Substitutions in an antibody Fv against a STAS/SEC14 domain-containing protein

The target is a STAS/SEC14 domain-containing protein from Flavobacteriaceae.

Target sequence: MRDKLTFEFGEVSIFENYIIVVMNEGIIVEPKYNDDLIEMRDTYFYDRPFGYISHRKNSYSVDPKIYFETSKIFNLVAFAIVSVNEINIDNSNLEQKFLKQPIKKFTSLPEAVEWIESLV

Starting Fv, with each chain numbered sequentially: VH: EVQLVQSGAEVKKPGASVKVSCKASGYDITYSTIHWVRQAPGQGLEWIGGINIYDRETYYRRKFQGRVTMTADTSTSTVYMELSSLRSEDTAVYYCARWPLKFRSMKDQKDYWGQGTLVTVSS VL: DVQVTQSPSSLSASVGDRVTITCRSSQSLLDDRGRNYLSWYLHKPGKAPQLLIYDASRRESGVPDRFSGSGSGTDFTLTISSLQPEDFATYYCLQDNDDSATFGQGTKVEIK

Computed backbone of the complex, before any changes:
Amino acid sequence: MRDKLTFEFGEVSIFENYIIVVMNEGIIVEPKYNDDLIEMRDTYFYDRPFGYISHRKNSYSVDPKIYFETSKIFNLVAFAIVSVNEINIDNSNLEQKFLKQPIKKFTSLPEAVEWIESLV
Amino acid sequence: EVQLVQSGAEVKKPGASVKVSCKASGYDITYSTIHWVRQAPGQGLEWIGGINIYDRETYYRRKFQGRVTMTADTSTSTVYMELSSLRSEDTAVYYCARWPLKFRSMKDQKDYWGQGTLVTVSS
Amino acid sequence: DVQVTQSPSSLSASVGDRVTITCRSSQSLLDDRGRNYLSWYLHKPGKAPQLLIYDASRRESGVPDRFSGSGSGTDFTLTISSLQPEDFATYYCLQDNDDSATFGQGTKVEIK
């Protein structure tokens, strides 16, 4: 782990080729948080490919407008969704409609990391 | 805990060079920018320059361009500032610092400063 | 070349007074995302500078509520609503963009 950042929306752990994001309980994920994701790219990854791991430990909601801007990040190459419970199919279907990048669901964080590392 | 520990006080003659070190602990310096700031006696704070450790890009205040060199050794977590062609006006306390990252939604932002290094330039 | 000018250069005040310090930049410090690249620092002799305010108006963690920052673009203000004994120090504004930084000349706040 190269860095760990605490935001109003949750915590982000920075690794060499990916980030792990844990959203706070009850947060509404809004498009403005893409500004911080872009700043993470500029700070830690620059033009290198990197992956995004959503580690869903908490219940939260997402404004779907965020996915349009997120899909435009050229070196963000894949999304992994990790949940200890069965994956909510409604959320997965919505993300698939807006994101150009591969997206895959996991129940194990190590498996998600292995998959992301194969694509970077 | 994050700490920046600087090398000790130095006494130099005019025309010499000085190299001040800044050793970081408690975090990985690879993804940070380290700034150098000085304060001469009776004067305000003056930014000298900075080094982005990730891409090794350096940014120097124009006044110091050509006299200052900033380098980093990530294997020892140490940043260096070398100031050449010293004059009496360069007598100052020199600080290294890591300033907060510029994230909008960051809940807790901290800066970190070294303890300062007194450099005295006298004939 | 961004120039940053503080006013006043010094002032005398009593405990409990309201203190206002201004900072003017030769260029706008507001980016296209609404961030102002301006910070306020407190500095006492023999100690490293201490961050008070970043992004023009956001208080650093652990900084008392009596410190507030305001302004945008080129004109910025630090206010101390009720001066305390530990607040007698020199205050600096700092412009900090991607490739340069500039401190104001400082404002020394002295006890009457």

All structures and binding outcomes here are computational estimates, and none has been measured.

Heavy Tyr54, in CDR-H2, rests against target Tyr46 and hydrogen bonds to target Arg48. Would changing heavy tyrosine 54 to leucine make the binder better?

Result: Probably not; predicted binding looks unchanged. Leucine only grazes target Thr43, Tyr44 and Tyr46, while heavy Arg104 gains contact with target Asp35. The tyrosine's hydrogen bond seems dispensable. The starting design remains the template, meaning the best design so far, on which each variant is built.

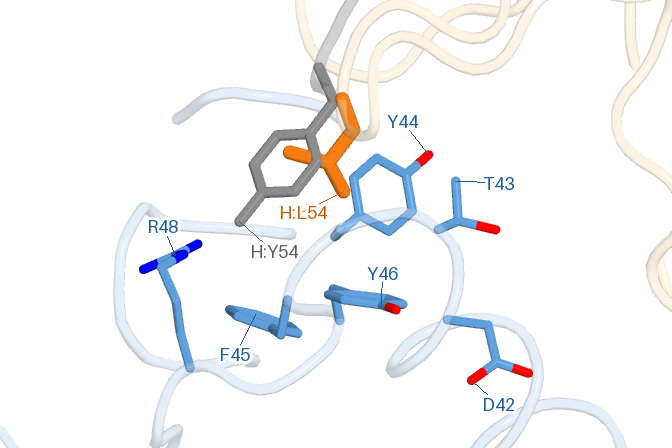
Heavy tyrosine 54 (gray) to leucine (orange), with target Asp42 through Tyr46 and Arg48 in blue. These views use one predicted model apiece and draw its polar contacts as dashes; a bond that most other predictions lack is treated as absent in the text.

Heavy Phe103, in CDR-H3, lies against target Leu5, Phe7, Asp36, Glu39 and Met40. What is your call on heavy phenylalanine 103 to asparagine: keep, cut, or indifferent?

Result: Cut; predicted binding worsens sharply. The variant cannot be placed reliably on the target. A small polar amide probably cannot replace a ring that covers the hydrophobic patch of target Leu5, Phe7 and Met40.

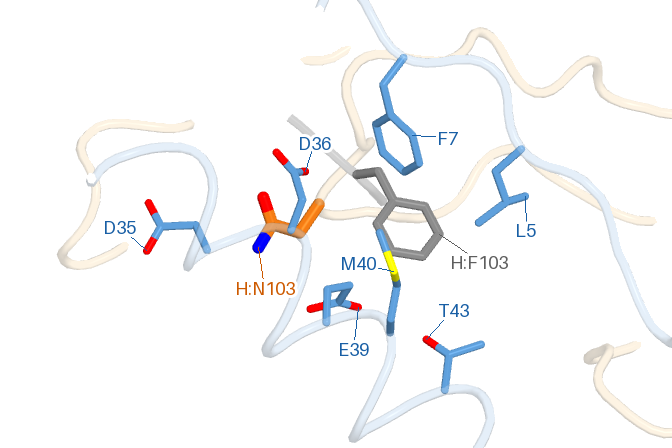
Heavy phenylalanine 103 to asparagine, overlaid on the template's pose near target Leu5, Phe7 and Met40.

Heavy Ser105 pairs its backbone with that of target Glu8, contacts target Glu8, Phe9 and Tyr33, and hydrogen bonds to target Asp36 through both backbone and side chain. Could you tell me whether heavy serine 105 to lysine improves affinity?

Result: No, predicted affinity drops steeply. No dependable binding geometry emerges. Lysine is probably too long for this snug site, and it removes the hydroxyl that bonds to target Asp36.

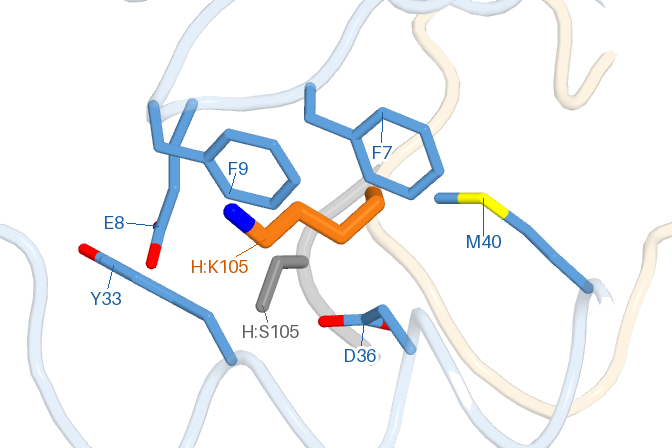
Heavy serine 105 to lysine, overlaid on the template's pose near target Glu8, Phe9, Tyr33 and Asp36.

Heavy Met106 sits against target Leu5 and Phe7, both in a strand. Would heavy methionine 106 to threonine make the binder better?

Result: Probably not; predicted binding looks worse. The variant's placement is uncertain, but a shorter, more polar side chain would plausibly cover these hydrophobic residues less well.

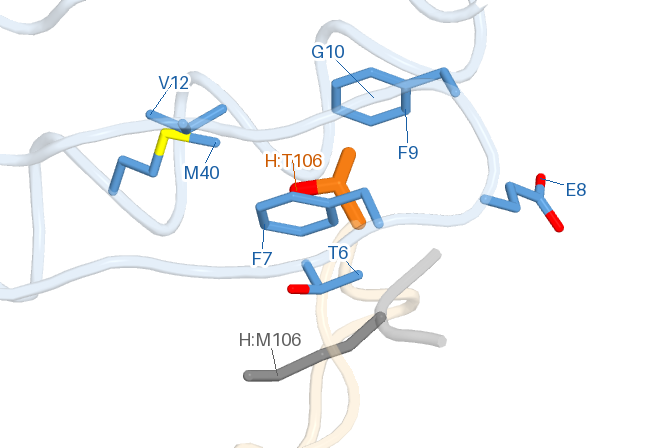
Heavy methionine 106 to threonine, overlaid on the template's pose near target Thr6, Phe7 and Met40.

The template still has heavy Met106 against target Leu5 and Phe7. How would you call heavy methionine 106 to leucine: keep, cut, or indifferent?

Result: Keep; predicted binding improves, and this variant becomes the template. Leucine touches the same residues, while light Arg35 loses its salt bridge to target Glu39. The contacts alone do not explain the gain, though leucine may fit the patch with less flexibility than methionine.

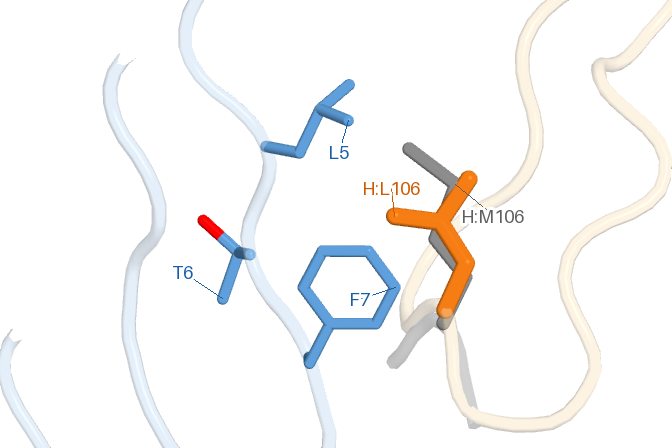
Heavy methionine 106 to leucine, beside target Leu5, Thr6 and Phe7.

In CDR-H3, heavy Arg98 has no consistent target contact, and heavy Lys102 only brushes target Glu39. Can you say whether heavy arginine 98 to asparagine, together with heavy lysine 102 to asparagine, improves affinity?

Result: No, predicted affinity falls sharply, leaving no trustworthy model of the complex. The pair may disturb the loop's shape or remove useful positive charge near an acidic helix. Neither substitution can be blamed individually.

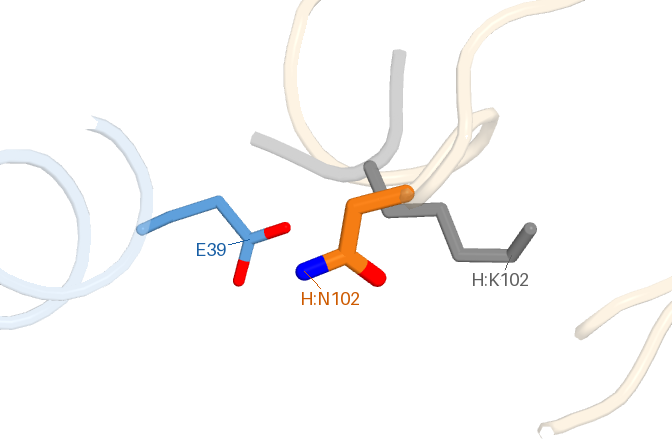
Heavy lysine 102 to asparagine, overlaid on the template's pose near target Glu39.

Heavy Ser105 nestles among target Glu8, Phe9 and Tyr33, with its hydroxyl bonded to target Asp36. Would heavy serine 105 to glycine make the binder better?

Result: Probably not; modelled binding looks worse, and the pose is uncertain. Glycine cannot crowd the site, so the loss suggests that serine contributes something itself, perhaps its hydroxyl bond or a steadier backbone.

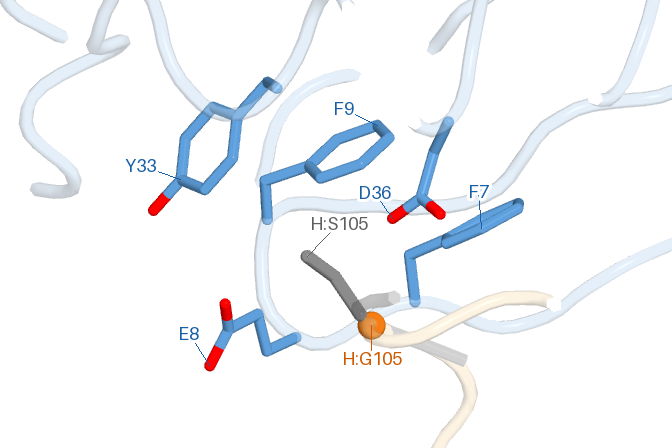
Heavy serine 105 to glycine, with target Glu8, Phe9, Tyr33 and Asp36.

The same heavy Ser105 links target Glu8 and Asp36 through hydrogen bonds. What is your call on heavy serine 105 to methionine: keep, cut, or indifferent?

Result: Cut; predicted binding is far worse, with no reliable placement. Methionine is uncharged yet fares much as lysine does, which points to bulk as a shared problem on top of the missing hydroxyl.

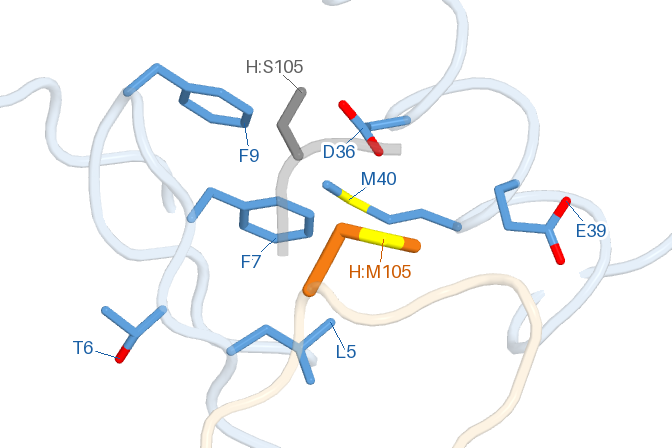
Heavy serine 105 to methionine, overlaid on the template's pose near target Phe7, Phe9 and Asp36.

In the template, heavy Arg104 forms a salt bridge with target Asp35, and its backbone hydrogen bonds to target Asp36. Could you tell me whether heavy arginine 104 to serine improves affinity?

Result: No, predicted affinity is steady, and the template stands. Serine gives up the salt bridge but retains the backbone bond, suggesting that the main chain matters more here than the side chain.

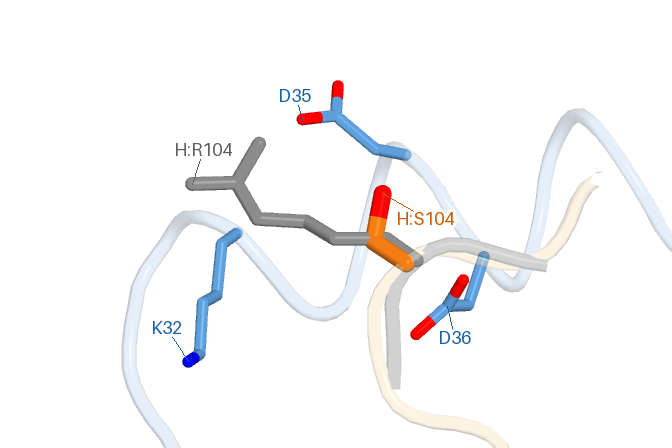
Heavy arginine 104 to serine, beside target Lys32, Asp35 and Asp36.

Heavy Arg104 thus still meets target Asp35 with its charge and target Asp36 with its backbone. Would heavy arginine 104 to lysine make the binder better?

Result: Probably not; computed binding looks unchanged, so arginine stays. Again only the backbone bond survives, consistent with a tolerant position. Light Arg33 and Arg35 gain salt bridges to target Asp42 and Glu39, respectively, without evident net benefit.

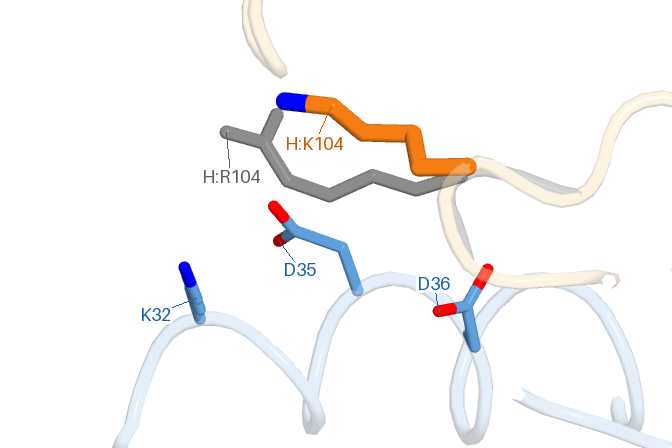
Heavy arginine 104 to lysine, beside target Lys32, Asp35 and Asp36.

Heavy Asp55, in CDR-H2, makes no lasting contact with the target. How would you call heavy aspartate 55 to lysine: keep, cut, or indifferent?

Result: Keep; predicted binding improves, making this the template. Lysine reaches target Tyr46, and light Arg35 regains its salt bridge to target Glu39. The longer side chain probably adds useful packing, and reversing the charge may suit this acidic face of the target.

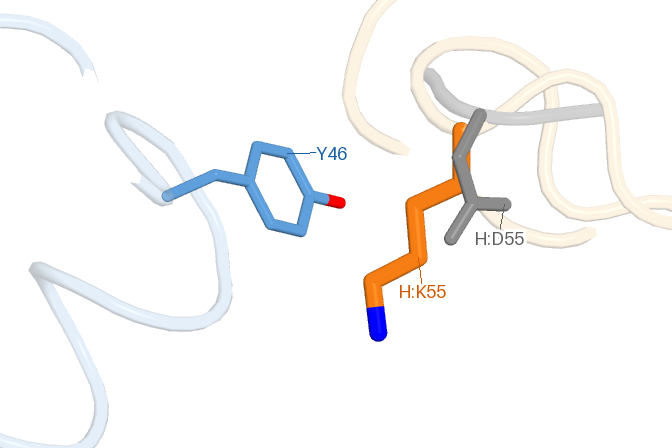
Heavy aspartate 55 to lysine, beside target Tyr46.

Heavy Leu101 skims target Asp3, Leu5, Thr43 and Tyr44. Light Arg33, in CDR-L1, contacts target Asp35 and forms a salt bridge with target Glu39. Can you say whether heavy leucine 101 to lysine, with light arginine 33 to lysine, improves affinity?

Result: No, predicted affinity drops. Heavy Lys101 lies against target Tyr44, while light Lys33 still touches target Asp35 but lacks the salt bridge. Heavy Asp28 also loses a salt bridge to target Arg2. The lost bridges or the new charge in partly hydrophobic surroundings could be responsible; the substitutions' effects cannot be separated.

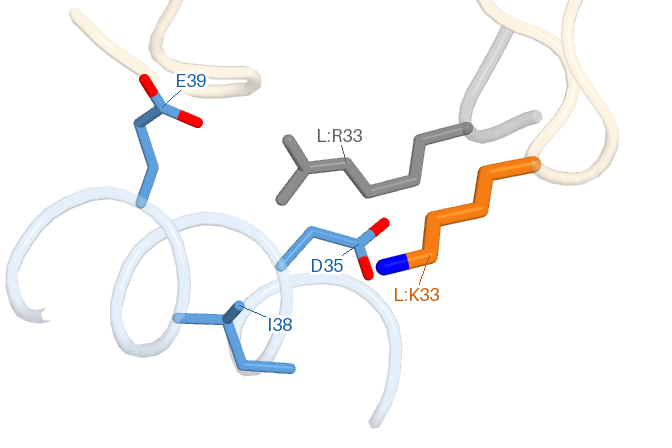
Light arginine 33 to lysine, with target Asp35, Ile38 and Glu39.

Heavy Tyr31, in CDR-H1, rests on target Arg2 and Tyr44 and hydrogen bonds to target Arg2 and Arg48. Heavy Leu106 covers target Leu5 and Phe7. Would heavy tyrosine 31 to phenylalanine, plus heavy leucine 106 to isoleucine, make the binder better?

Result: Probably not; predicted binding looks unchanged, and neither is carried forward. Both new residues preserve the packing. The hydroxyl's bonds disappear, while heavy Tyr54 gains contact with target Phe45 and a hydrogen bond to its backbone. Similar size and hydrophobic surface seem sufficient, although opposing effects could cancel.

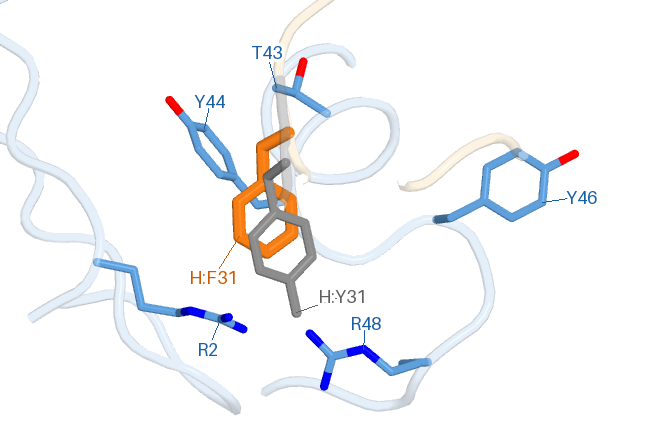
Heavy tyrosine 31 to phenylalanine, with target Arg2, Tyr44 and Arg48.

Heavy Glu57, in CDR-H2, has no stable partner on the target. What is your call on heavy glutamate 57 to lysine: keep, cut, or indifferent?

Result: Indifferent; predicted binding is flat, and the template stands. Lysine finds no steady partner either, perhaps explaining the lack of effect. Heavy Tyr54 shifts its packing from target Tyr46 to Tyr44 and bonds to the backbone of target Phe45, while heavy Asp28 loses its salt bridge to target Arg2.

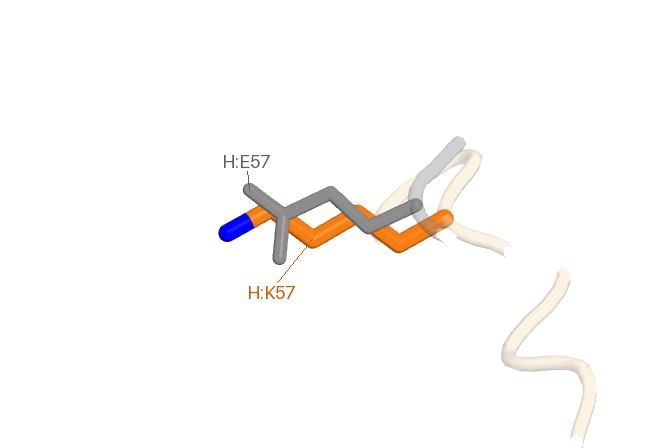
Heavy glutamate 57 to lysine, with no target residue near enough to be drawn.

In the template, heavy Tyr54 contacts target Tyr46 and hydrogen bonds to target Arg48, while heavy Glu57 remains unengaged. Could you tell me whether heavy tyrosine 54 to leucine, combined with heavy glutamate 57 to lysine, improves affinity?

Result: Yes, predicted affinity improves, and both enter the template. Heavy Leu54 settles against target Tyr44, Phe45 and Tyr46, and heavy Lys57 grazes target Tyr46. Heavy Leu101 now rests on target Thr43, the backbone of heavy Lys102 bonds to target Glu39, and light Arg33 moves its salt bridge from target Glu39 to Asp35. The bridges from heavy Asp28 to target Arg2 and from light Arg35 to target Glu39 are lost.

Each substitution is neutral alone, so they may cooperate in reseating CDR-H2. However, the lone leucine variant lacks heavy Lys55 and Leu106, so that difference in background could also matter.

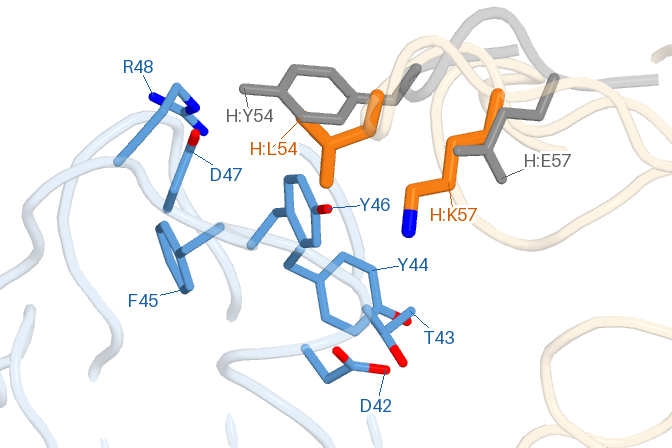
Heavy tyrosine 54 to leucine and glutamate 57 to lysine, with target Asp42 through Arg48.

Heavy Lys55 now contacts target Tyr46 and Asp42, forming a salt bridge with the latter, and heavy Leu101 touches target Thr43. Would heavy lysine 55 to arginine, with heavy leucine 101 to tyrosine, make the binder better?

Result: Probably not; modelled binding looks unchanged, and neither is adopted. Arginine stays against target Tyr46 but trades the salt bridge for a hydrogen bond to the backbone of target Asp42. Tyrosine still meets target Thr43. Heavy Asp28 regains its bridge to target Arg2, while heavy Lys102 loses its backbone bond to target Glu39. These exchanges may roughly balance.

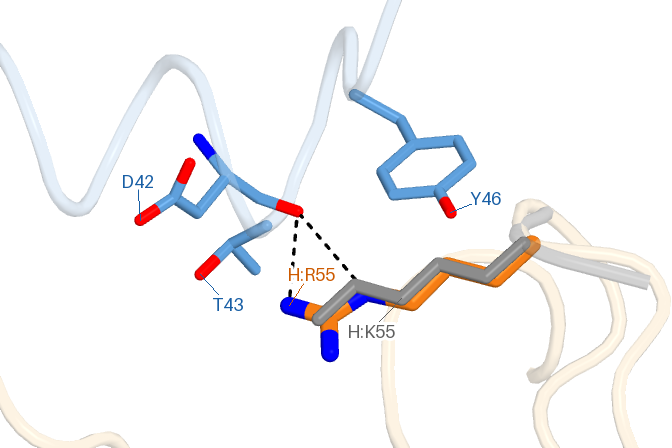
Heavy lysine 55 to arginine, with target Asp42, Thr43 and Tyr46.

Heavy Leu54 lies along target Tyr44, Phe45 and Tyr46, with heavy Leu101 against target Thr43. How would you call heavy leucine 54 to glutamine, plus heavy leucine 101 to phenylalanine: keep, cut, or indifferent?

Result: Indifferent; predicted binding is flat, so the template stands. Glutamine retains contact with target Tyr46 and hydrogen bonds to the backbone of target Thr43, a residue the phenylalanine also touches. Light Arg58 gains a salt bridge to target Glu8. New polar contacts may offset the reduced packing.

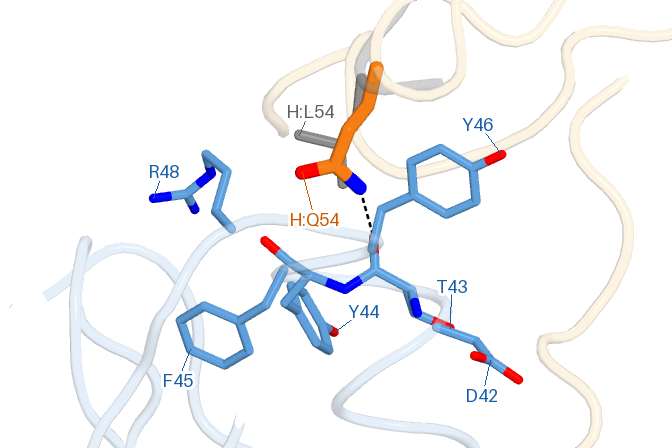
Heavy leucine 54 to glutamine, with target Asp42 through Tyr46 and Arg48.

The best design overall carries four heavy-chain substitutions: tyrosine 54 to leucine, aspartate 55 to lysine, glutamate 57 to lysine and methionine 106 to leucine. It is predicted to bind far better than the starting design, and its interface is modelled with confidence.

Its sequence: VH: EVQLVQSGAEVKKPGASVKVSCKASGYDITYSTIHWVRQAPGQGLEWIGGINILKRKTYYRRKFQGRVTMTADTSTSTVYMELSSLRSEDTAVYYCARWPLKFRSLKDQKDYWGQGTLVTVSS VL: DVQVTQSPSSLSASVGDRVTITCRSSQSLLDDRGRNYLSWYLHKPGKAPQLLIYDASRRESGVPDRFSGSGSGTDFTLTISSLQPEDFATYYCLQDNDDSATFGQGTKVEIK

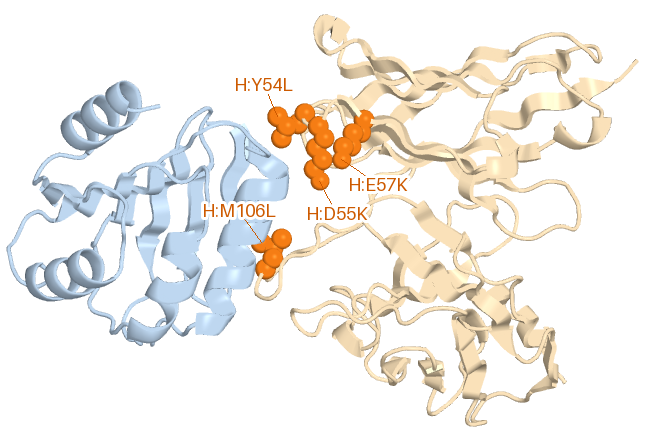
The whole final complex, with the target pale blue, the binder pale orange and side chains that differ from the start as orange spheres.

Against this target, the predictions favor a CDR-H3 that spans strand and helix. They favor a large hydrophobic residue at heavy 103, here phenylalanine, against target Leu5, Phe7 and Met40, and leucine or perhaps isoleucine beside it at heavy 106. Heavy 105 does best as serine, small and able to hydrogen bond to target Asp36. Backbone bonds from heavy Arg104, Ser105 and Lys107 to target Asp36, Glu8 and Thr6, respectively, complete this core, with the side chain at heavy 104 freer to vary.

Around the core, the predictions favor a positive side chain at heavy 55 near target Asp42 and Tyr46, accompanied by heavy Leu54 and Lys57. Either tyrosine or phenylalanine at heavy 31 can cover target Arg2 and Tyr44, and heavy 101 appears to accept leucine or an aromatic ring. They argue against small polar residues at heavy 103 or 106, and against bulky residues or glycine at heavy 105. They also disfavor replacing heavy Arg98 and Lys102 together with asparagine, or pairing lysines at heavy 101 and light 33.